Scientist: The target is a dinitrogenase iron-molybdenum cofactor biosynthesis domain-containing protein: MKVCIPIEGTMVSQHFGHTPEFLIVTIEDGKAVSRKVEKSPGHEPGLLPKLMASWGVTHVITGGLGRRALDMFEERNIRVISGVSGTADEALESFLGGKLVAGENMCDH

The starting nanobody, numbered sequentially along its chain, is: DVQLVESGGGLVQPGGSLRLSCAASESIISINPMAWYRQGPGEQRELVAVITTEGIPVYADSVKGRFTISRDNAKNMVYLLMSNLRPEDTAVYYCNRGWNAPWGQGTQVTVSS

The predicted pose of the binder on its target:
Amino acid sequence: MKVCIPIEGTMVSQHFGHTPEFLIVTIEDGKAVSRKVEKSPGHEPGLLPKLMASWGVTHVITGGLGRRALDMFEERNIRVISGVSGTADEALESFLGGKLVAGENMCDH
Amino acid sequence: DVQLVESGGGLVQPGGSLRLSCAASESIISINPMAWYRQGPGEQRELVAVITTEGIPVYADSVKGRFTISRDNAKNMVYLLMSNLRPEDTAVYYCNRGWNAPWGQGTQVTVSS
């Protein structure tokens, strides 16, 4: 399992497509076994979901994302948990504990 | 700071091919996704292709099937092989490790009959 969290500093980004960085976490047996911060290549329609898929991402935890990105994740069977706020570490711990609650997607109009 | 030097641009006819090169001053290519960008006349800079640290390429729709990004970690090089070039591909091409990292001078590609 591989989780992608768009981040601004230590905080979950509210804008998946415009985030400066991605936290990529590999989960094995319910444990984070590696973490890597990847710089965003920038925004280009449809490219970032393809990039996440190429990294083997299975889950995205974000504050918000656009409809096209959501559709492309769904087409690729990548689960999206949107409306998440707070630090990336808090979101990850809540996800691993089965307690992560999706909120309103602020970028979905 | 890492220096990135783009080269291999030039004048080419429509349907032609060019291979761009990106040389890094340090061993950053093996530990970062690397990307090619372009900026056409009067346009904003746009992302063209990304190659992951694992070597998996990802392309913008406008260049998919015509461009090939690759890397050579031993030489600290990233390449962009451009085929079937069109006038719309005319731009200054840049490589970088991310949008917010310092930019090189780029290399000019001009597609004209």

Colleague: Every structure and every effect on binding here is a computed prediction, not a measurement.

Scientist: What happens with the binder substitutions P to R at position 33, I to N at 56 and G to A at 98?

Colleague: Predicted affinity decreases. Originally, I56 rests against target S54, P33 grazes target E38 and W55, and G98 grazes target S40 and P41. The mutant has no reliable placement, and the substitutions' effects can't be separated.

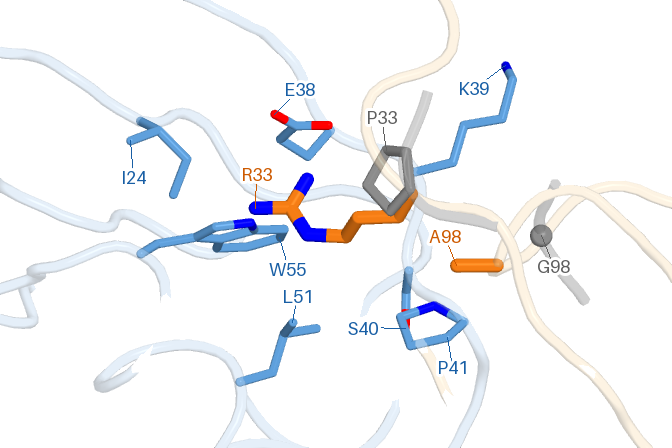
P to R at 33 and G to A at 98, overlaid on the earlier pose, with old side chains gray, new ones orange and target residues, including P41 and W55, blue. Dashes in these pictures mark polar contacts in a single prediction; only those that persist from model to model count as bonds in the text.

Scientist: What about G to D at position 98 alone?

Colleague: Predicted affinity increases, making this the best design so far. Glycine in this CDR3 position only skims the target, whereas aspartate lies against target K39. Its negative charge probably suits that lysine, although no salt bridge is modelled.

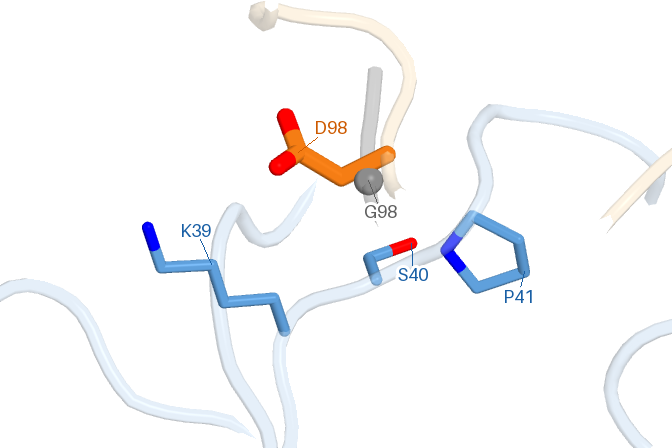
G to D at 98, beside target K39, S40 and P41.

Scientist: Keeping D98, what about E to F at position 54, I to H at 56 and Y to W at 59?

Colleague: Predicted affinity decreases sharply. Beforehand, these CDR2 residues respectively brush target W55, touch target S54 and make a backbone hydrogen bond to target K50. Larger rings might crowd this surface, but the mutant's position is too uncertain to tell.

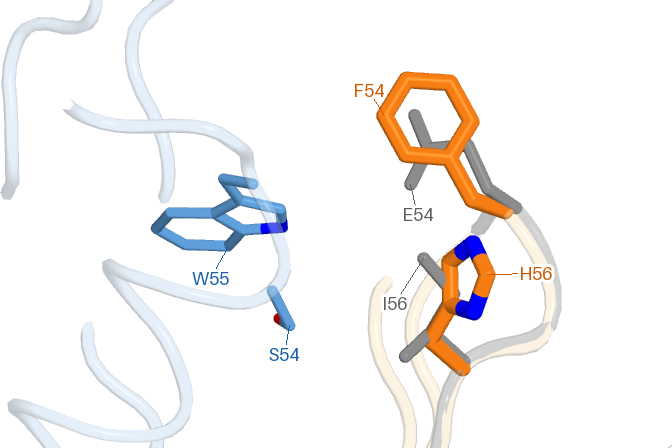
E to F at 54 and I to H at 56, overlaid on the earlier pose near target S54 and W55.

Scientist: And V to K at position 58?

Colleague: There is a large decrease in predicted affinity. V58, in CDR2, nestles against the target's helical residues L47, K50 and L51. With lysine, no convincing complex emerges, plausibly because it puts a positive charge beside two leucines and another lysine.

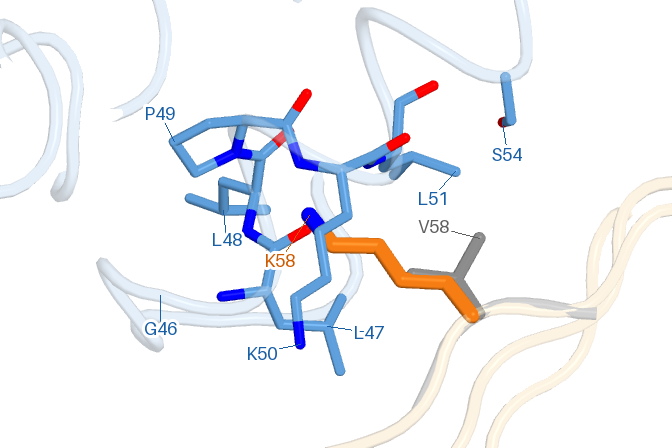
V to K at 58, overlaid on the earlier pose near target L47, K50 and L51.

Scientist: How about T to L at position 52, E to F at 54 and V to I at 58?

Colleague: Predicted affinity falls steeply. Binder positions 52 and 54 start near target W55, and 58 sits against the target helix. The new side chains are hydrophobic but all larger, so fit may be the problem. There is no dependable pose to show which matters.

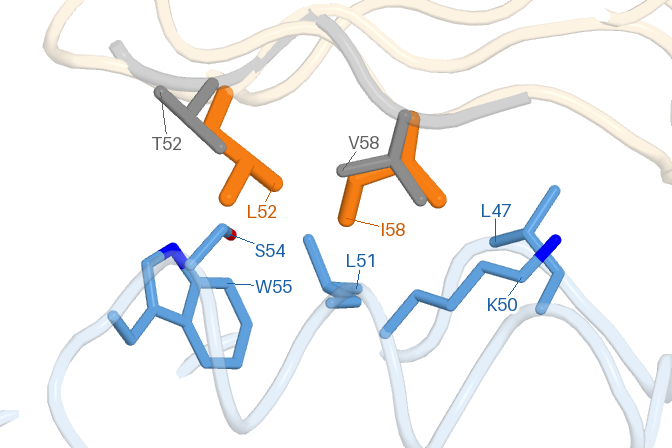
V to I at 58 and T to L at 52, overlaid on the earlier pose near target L47, L51 and W55.

Scientist: What comes of I to L at position 29, P to Q at 33 and G to D at 55?

Colleague: Predicted affinity increases, and all three carry forward. Q33, in CDR1, replaces proline's marginal contacts with a hydrogen bond to the backbone of target K39. Binder positions 29 and 55 make no lasting contact before or after. Glutamine's amide is thus a plausible contributor, though this mutant doesn't isolate it.

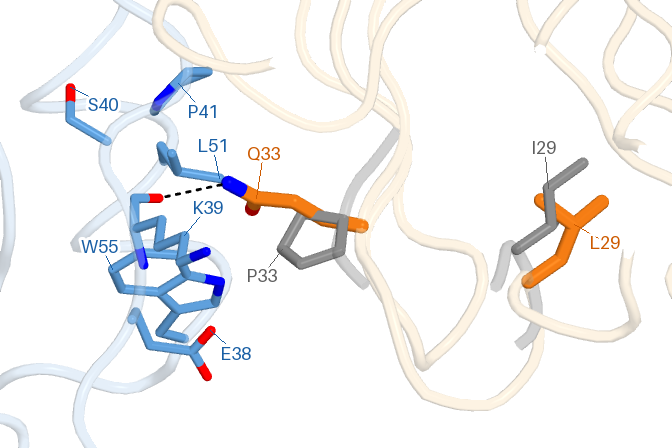
P to Q at 33 and I to L at 29, with target residues including K39, P41 and W55.

Scientist: Then Q to E at position 33, Y to F at 59 and W to F at 99?

Colleague: That brings a large decrease in predicted affinity. Q33 and Y59 hydrogen-bond to target K39 and K50 respectively, while W99 leans on target G42. The mutant can't be placed reliably. Glutamate lacks glutamine's hydrogen-bond donor, which could matter, but so could either ring change.

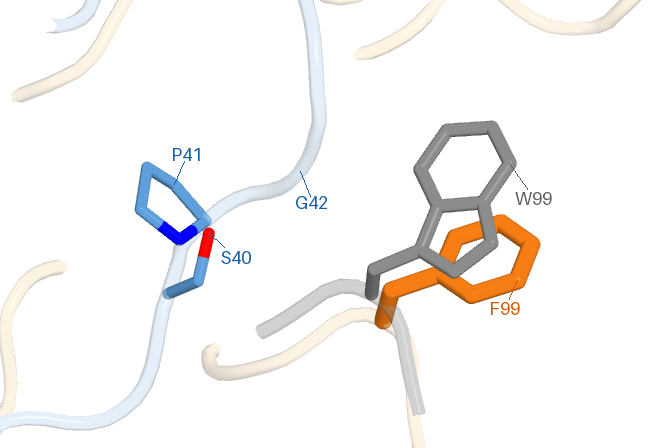
W to F at 99, overlaid on the earlier pose near target S40, P41 and G42.

Scientist: What does V to T at position 58 do?

Colleague: Predicted affinity decreases greatly, and the bound arrangement becomes uncertain. Threonine has nearly valine's shape but trades a methyl for a hydroxyl. Together with the lysine result, this suggests that target L47 and L51 need a nonpolar partner.

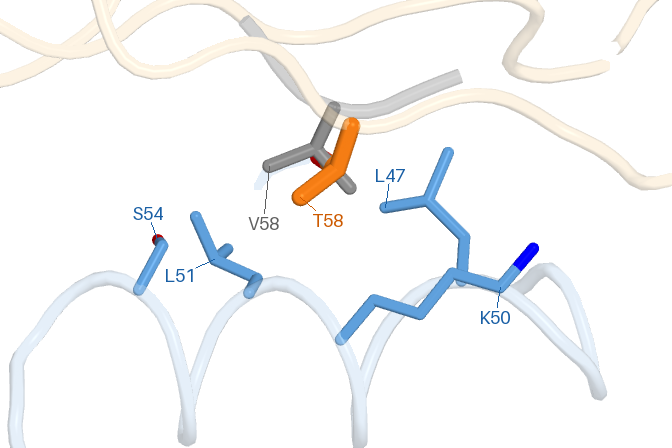
V to T at 58, with target L47, K50, L51 and S54.

Scientist: And D to L at position 98?

Colleague: Predicted affinity drops a long way. Aspartate sits against target K39, while the leucine mutant yields no trustworthy pose. Both side chains branch similarly, so losing the charge or polarity beside that lysine is a reasonable explanation.

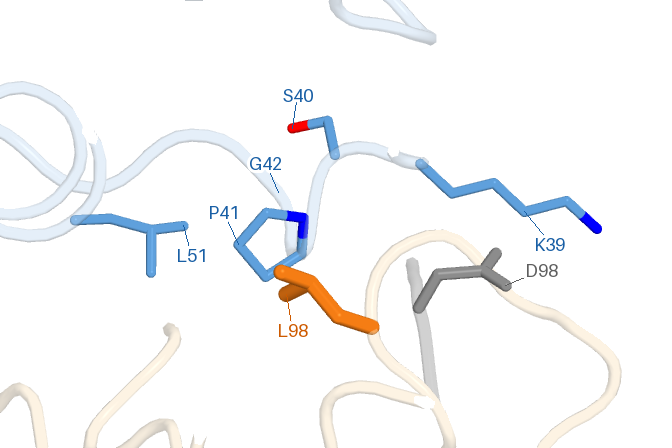
D to L at 98, overlaid on the earlier pose near target K39, S40 and P41.

Scientist: How does Y to A at position 59 fare?

Colleague: Predicted affinity decreases. The backbone hydrogen bond to target K50 survives, and binder T52 even gains contact with target W55, so the contacts don't explain the loss. The tyrosine ring may help support the binder's own structure.

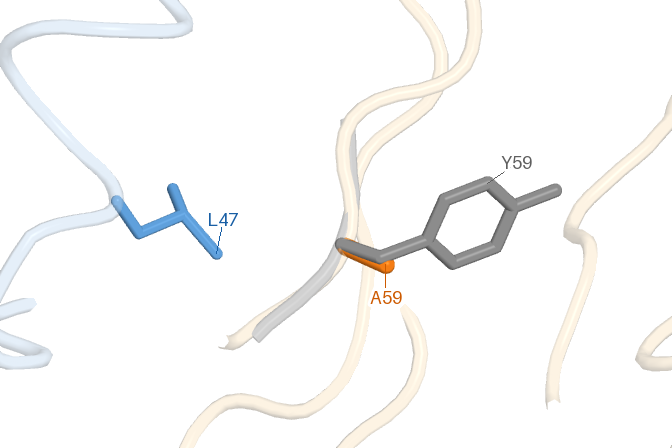
Y to A at 59, with target L47.

Scientist: What about W to P at position 99?

Colleague: Predicted affinity increases, and P99 joins the best design so far. Tryptophan contacts target G42, whereas proline settles against target P41. Its compact ring may fit that loop better while also stiffening CDR3.

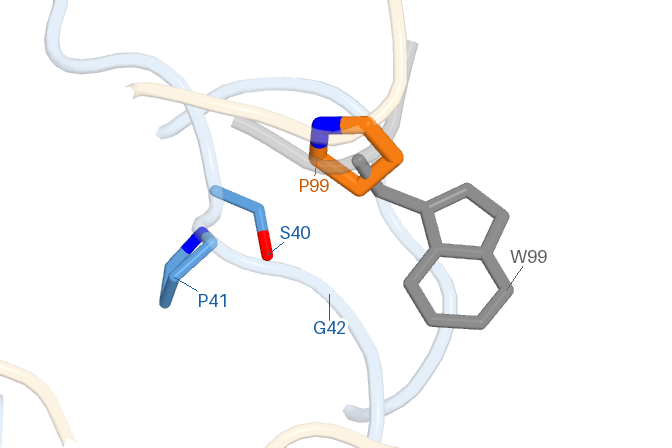
W to P at 99, beside target S40, P41 and G42.

Scientist: And I to V at position 56?

Colleague: Predicted affinity is essentially unchanged. Both side chains meet target S54, so isoleucine's extra carbon seems dispensable. The best design so far keeps I56.

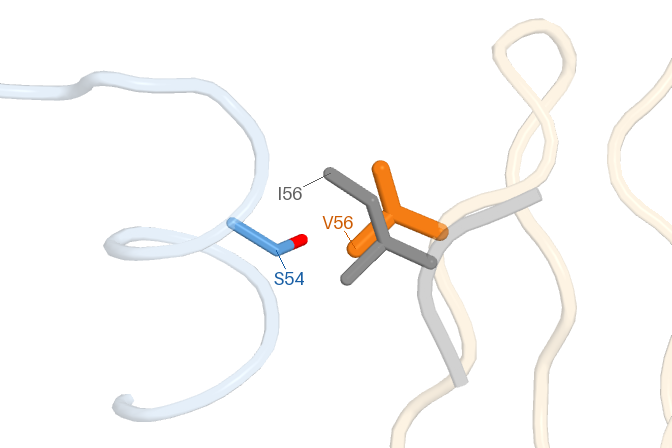
I to V at 56, beside target S54.

Scientist: What follows from D to Y at position 98?

Colleague: A steep decrease in predicted affinity. Aspartate's contact with target K39 gives way to an unresolved arrangement. Tyrosine, like leucine, is larger and uncharged, supporting the idea that a small acidic residue suits this spot.

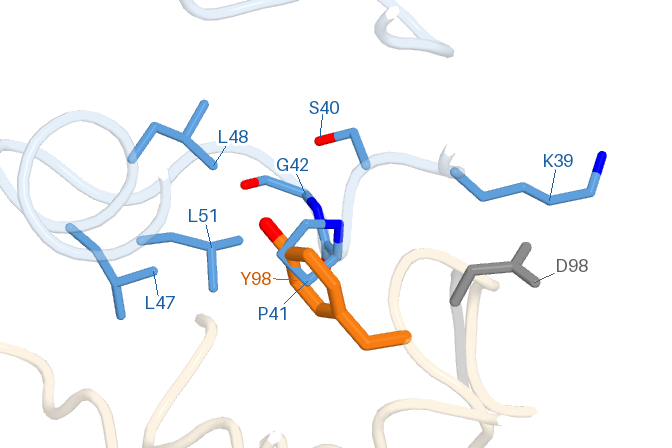
D to Y at 98, overlaid on the earlier pose near target K39, P41 and L51.

Scientist: How about I to L at position 56, Y to E at 59 and P to N at 99?

Colleague: Predicted affinity decreases sharply. L56 still meets target S54, and E59 keeps the backbone bond to target K50, but N99 only skims target S40 and P41. Binder N32 gains a hydrogen bond to target E38, and Q33 reaches target P41, without compensating. Losing the proline or the tyrosine could each contribute.

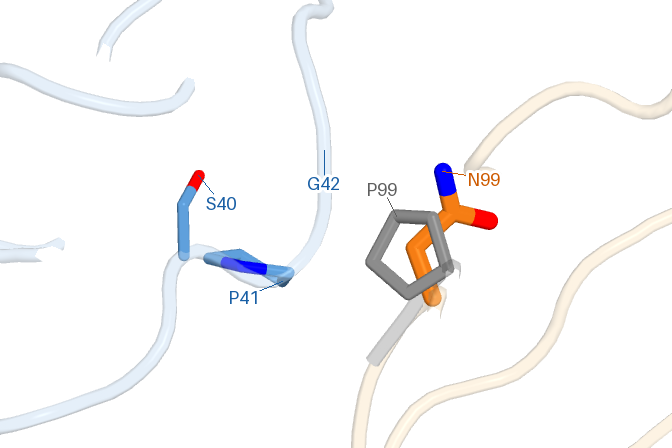
P to N at 99, with target S40, P41 and G42.

Scientist: And I to K at position 31?

Colleague: Predicted affinity holds about level. Neither residue at this CDR1 position makes a persistent contact with the target, which probably explains the tolerance. I31 stays.

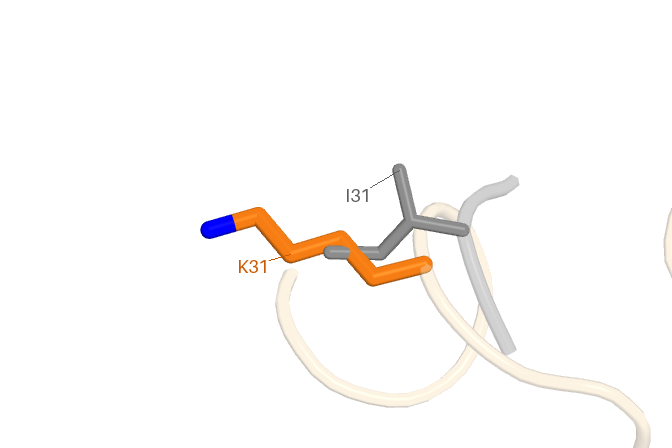
I to K at 31, with no target residue near enough to draw.

Scientist: What does P to D at position 99 do?

Colleague: It greatly decreases predicted affinity. Aspartate contacts target G42 instead of P41, although binder Q33 picks up contact with that proline. Position 99 seems to do best with a compact nonpolar ring against target P41.

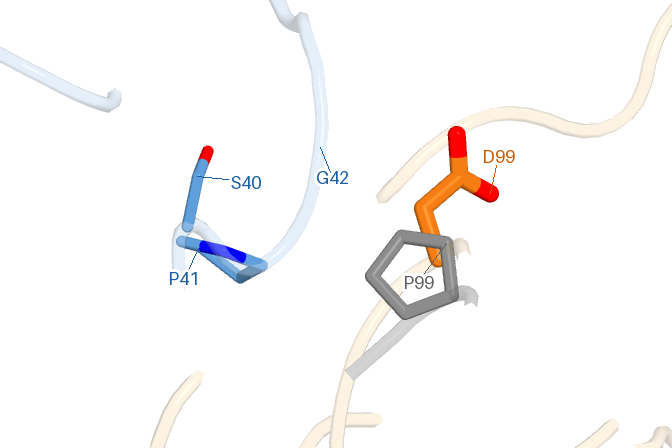
P to D at 99, with target S40, P41 and G42.

Scientist: What about T to L at position 52, Y to D at 59 and P to L at 99?

Colleague: Predicted affinity falls heavily, despite several added contacts. L52 sits more fully against target L51, S54 and W55, D59 adds a salt bridge to target K50, and binder N32 and V50 gain contacts too. However, L99 meets target G42 instead of P41, and binder Y37 no longer presses against that proline. The losses around target P41 may outweigh the gains, though no single substitution can be blamed.

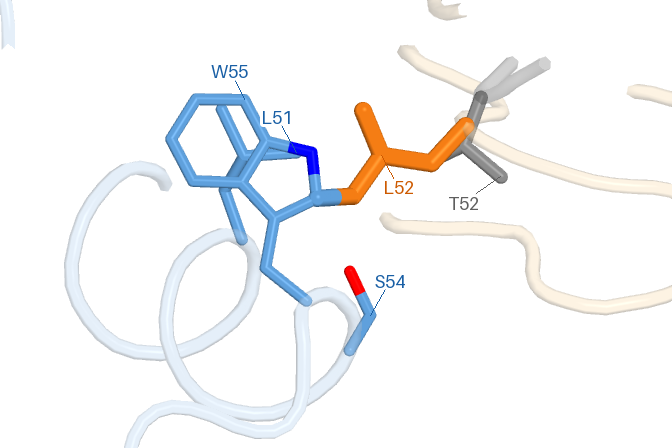
T to L at 52, beside target L51, S54 and W55.

Scientist: And Q to M at position 33, I to V at 56 and N to S at 100?

Colleague: Predicted affinity increases, so all three are kept. M33 trades glutamine's hydrogen bond for contact with target P41, L51 and W55, a hydrophobic patch that should suit a flexible nonpolar chain. V56 still meets target S54, and S100 brushes target K39, where asparagine had no stable contact. Since V56 alone was about neutral, methionine is the likeliest contributor, but it isn't tested separately.

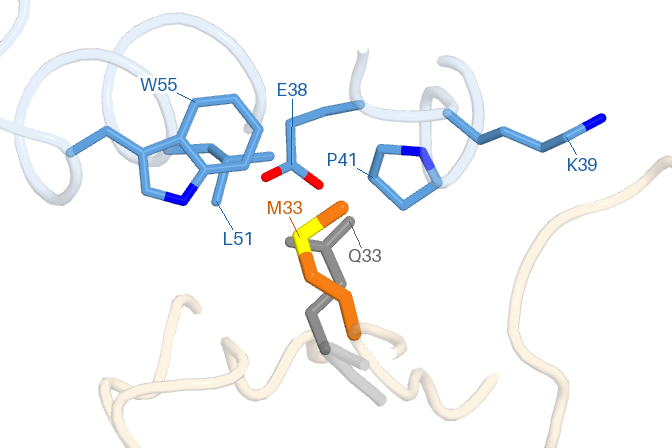
Q to M at 33, with target E38, K39, P41, L51 and W55.

Scientist: How does T to V at position 53 fare?

Colleague: Predicted affinity decreases, so T53 stays. Neither residue at this CDR2 position consistently touches the target. Elsewhere, binder N32 gains a hydrogen bond to target E38, while binder K64 approaches target K50. That repulsion might contribute, but the cause is unclear.

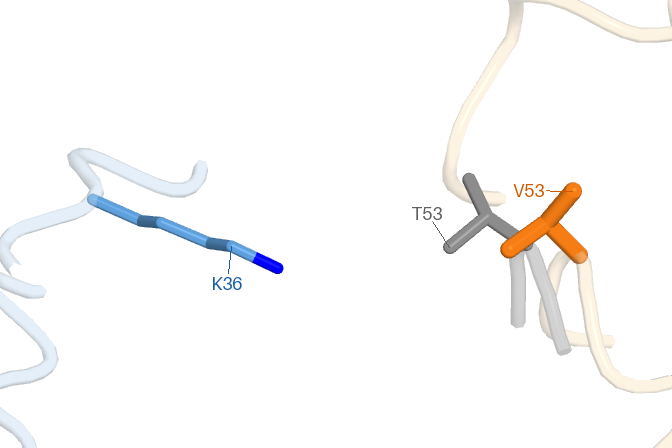
T to V at 53, with target K36.

Scientist: Which design is best overall?

Colleague: The one carrying L29, M33, D55, V56, D98, P99 and S100. Its interface is confidently modelled, and its predicted affinity is far above the starting design's: DVQLVESGGGLVQPGGSLRLSCAASESILSINMMAWYRQGPGEQRELVAVITTEDVPVYADSVKGRFTISRDNAKNMVYLLMSNLRPEDTAVYYCNRDPSAPWGQGTQVTVSS

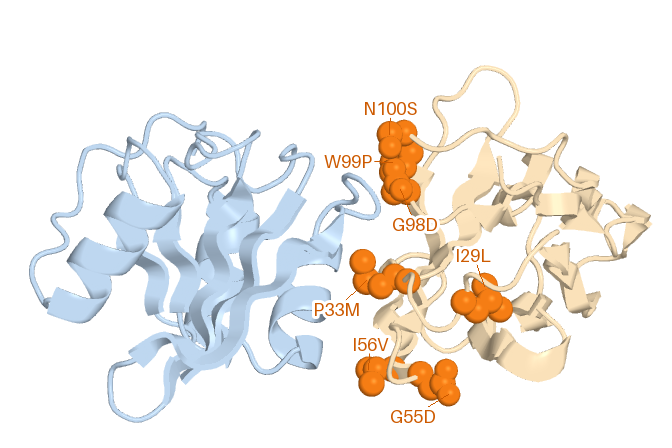
The final complex, with the target pale blue, the binder pale orange and side chains that differ from the start as orange spheres.

Scientist: So what does this target want from a binder?

Colleague: The predictions favor surrounding target P41 with nonpolar surface: a flexible hydrophobic residue such as methionine at 33, proline at 99, and binder Y37, L47 and V50, with Y37 also hydrogen-bonding to that proline's backbone. They favor valine at 58 against target L47, K50 and L51, and a small acidic residue at 98 beside target K39.

Binder Y59 holds target K50 through a backbone hydrogen bond, and its ring is worth keeping. Framework D61 forms salt bridges with target K50 and R68, although neither it nor binder positions 37, 47 and 50 are varied here. Position 56 accepts isoleucine or valine, and 31 tolerates lysine.

The predictions argue against polar or charged residues at 58, large uncharged ones at 98, replacing P99, and gaining contacts elsewhere at the expense of the fit around target P41.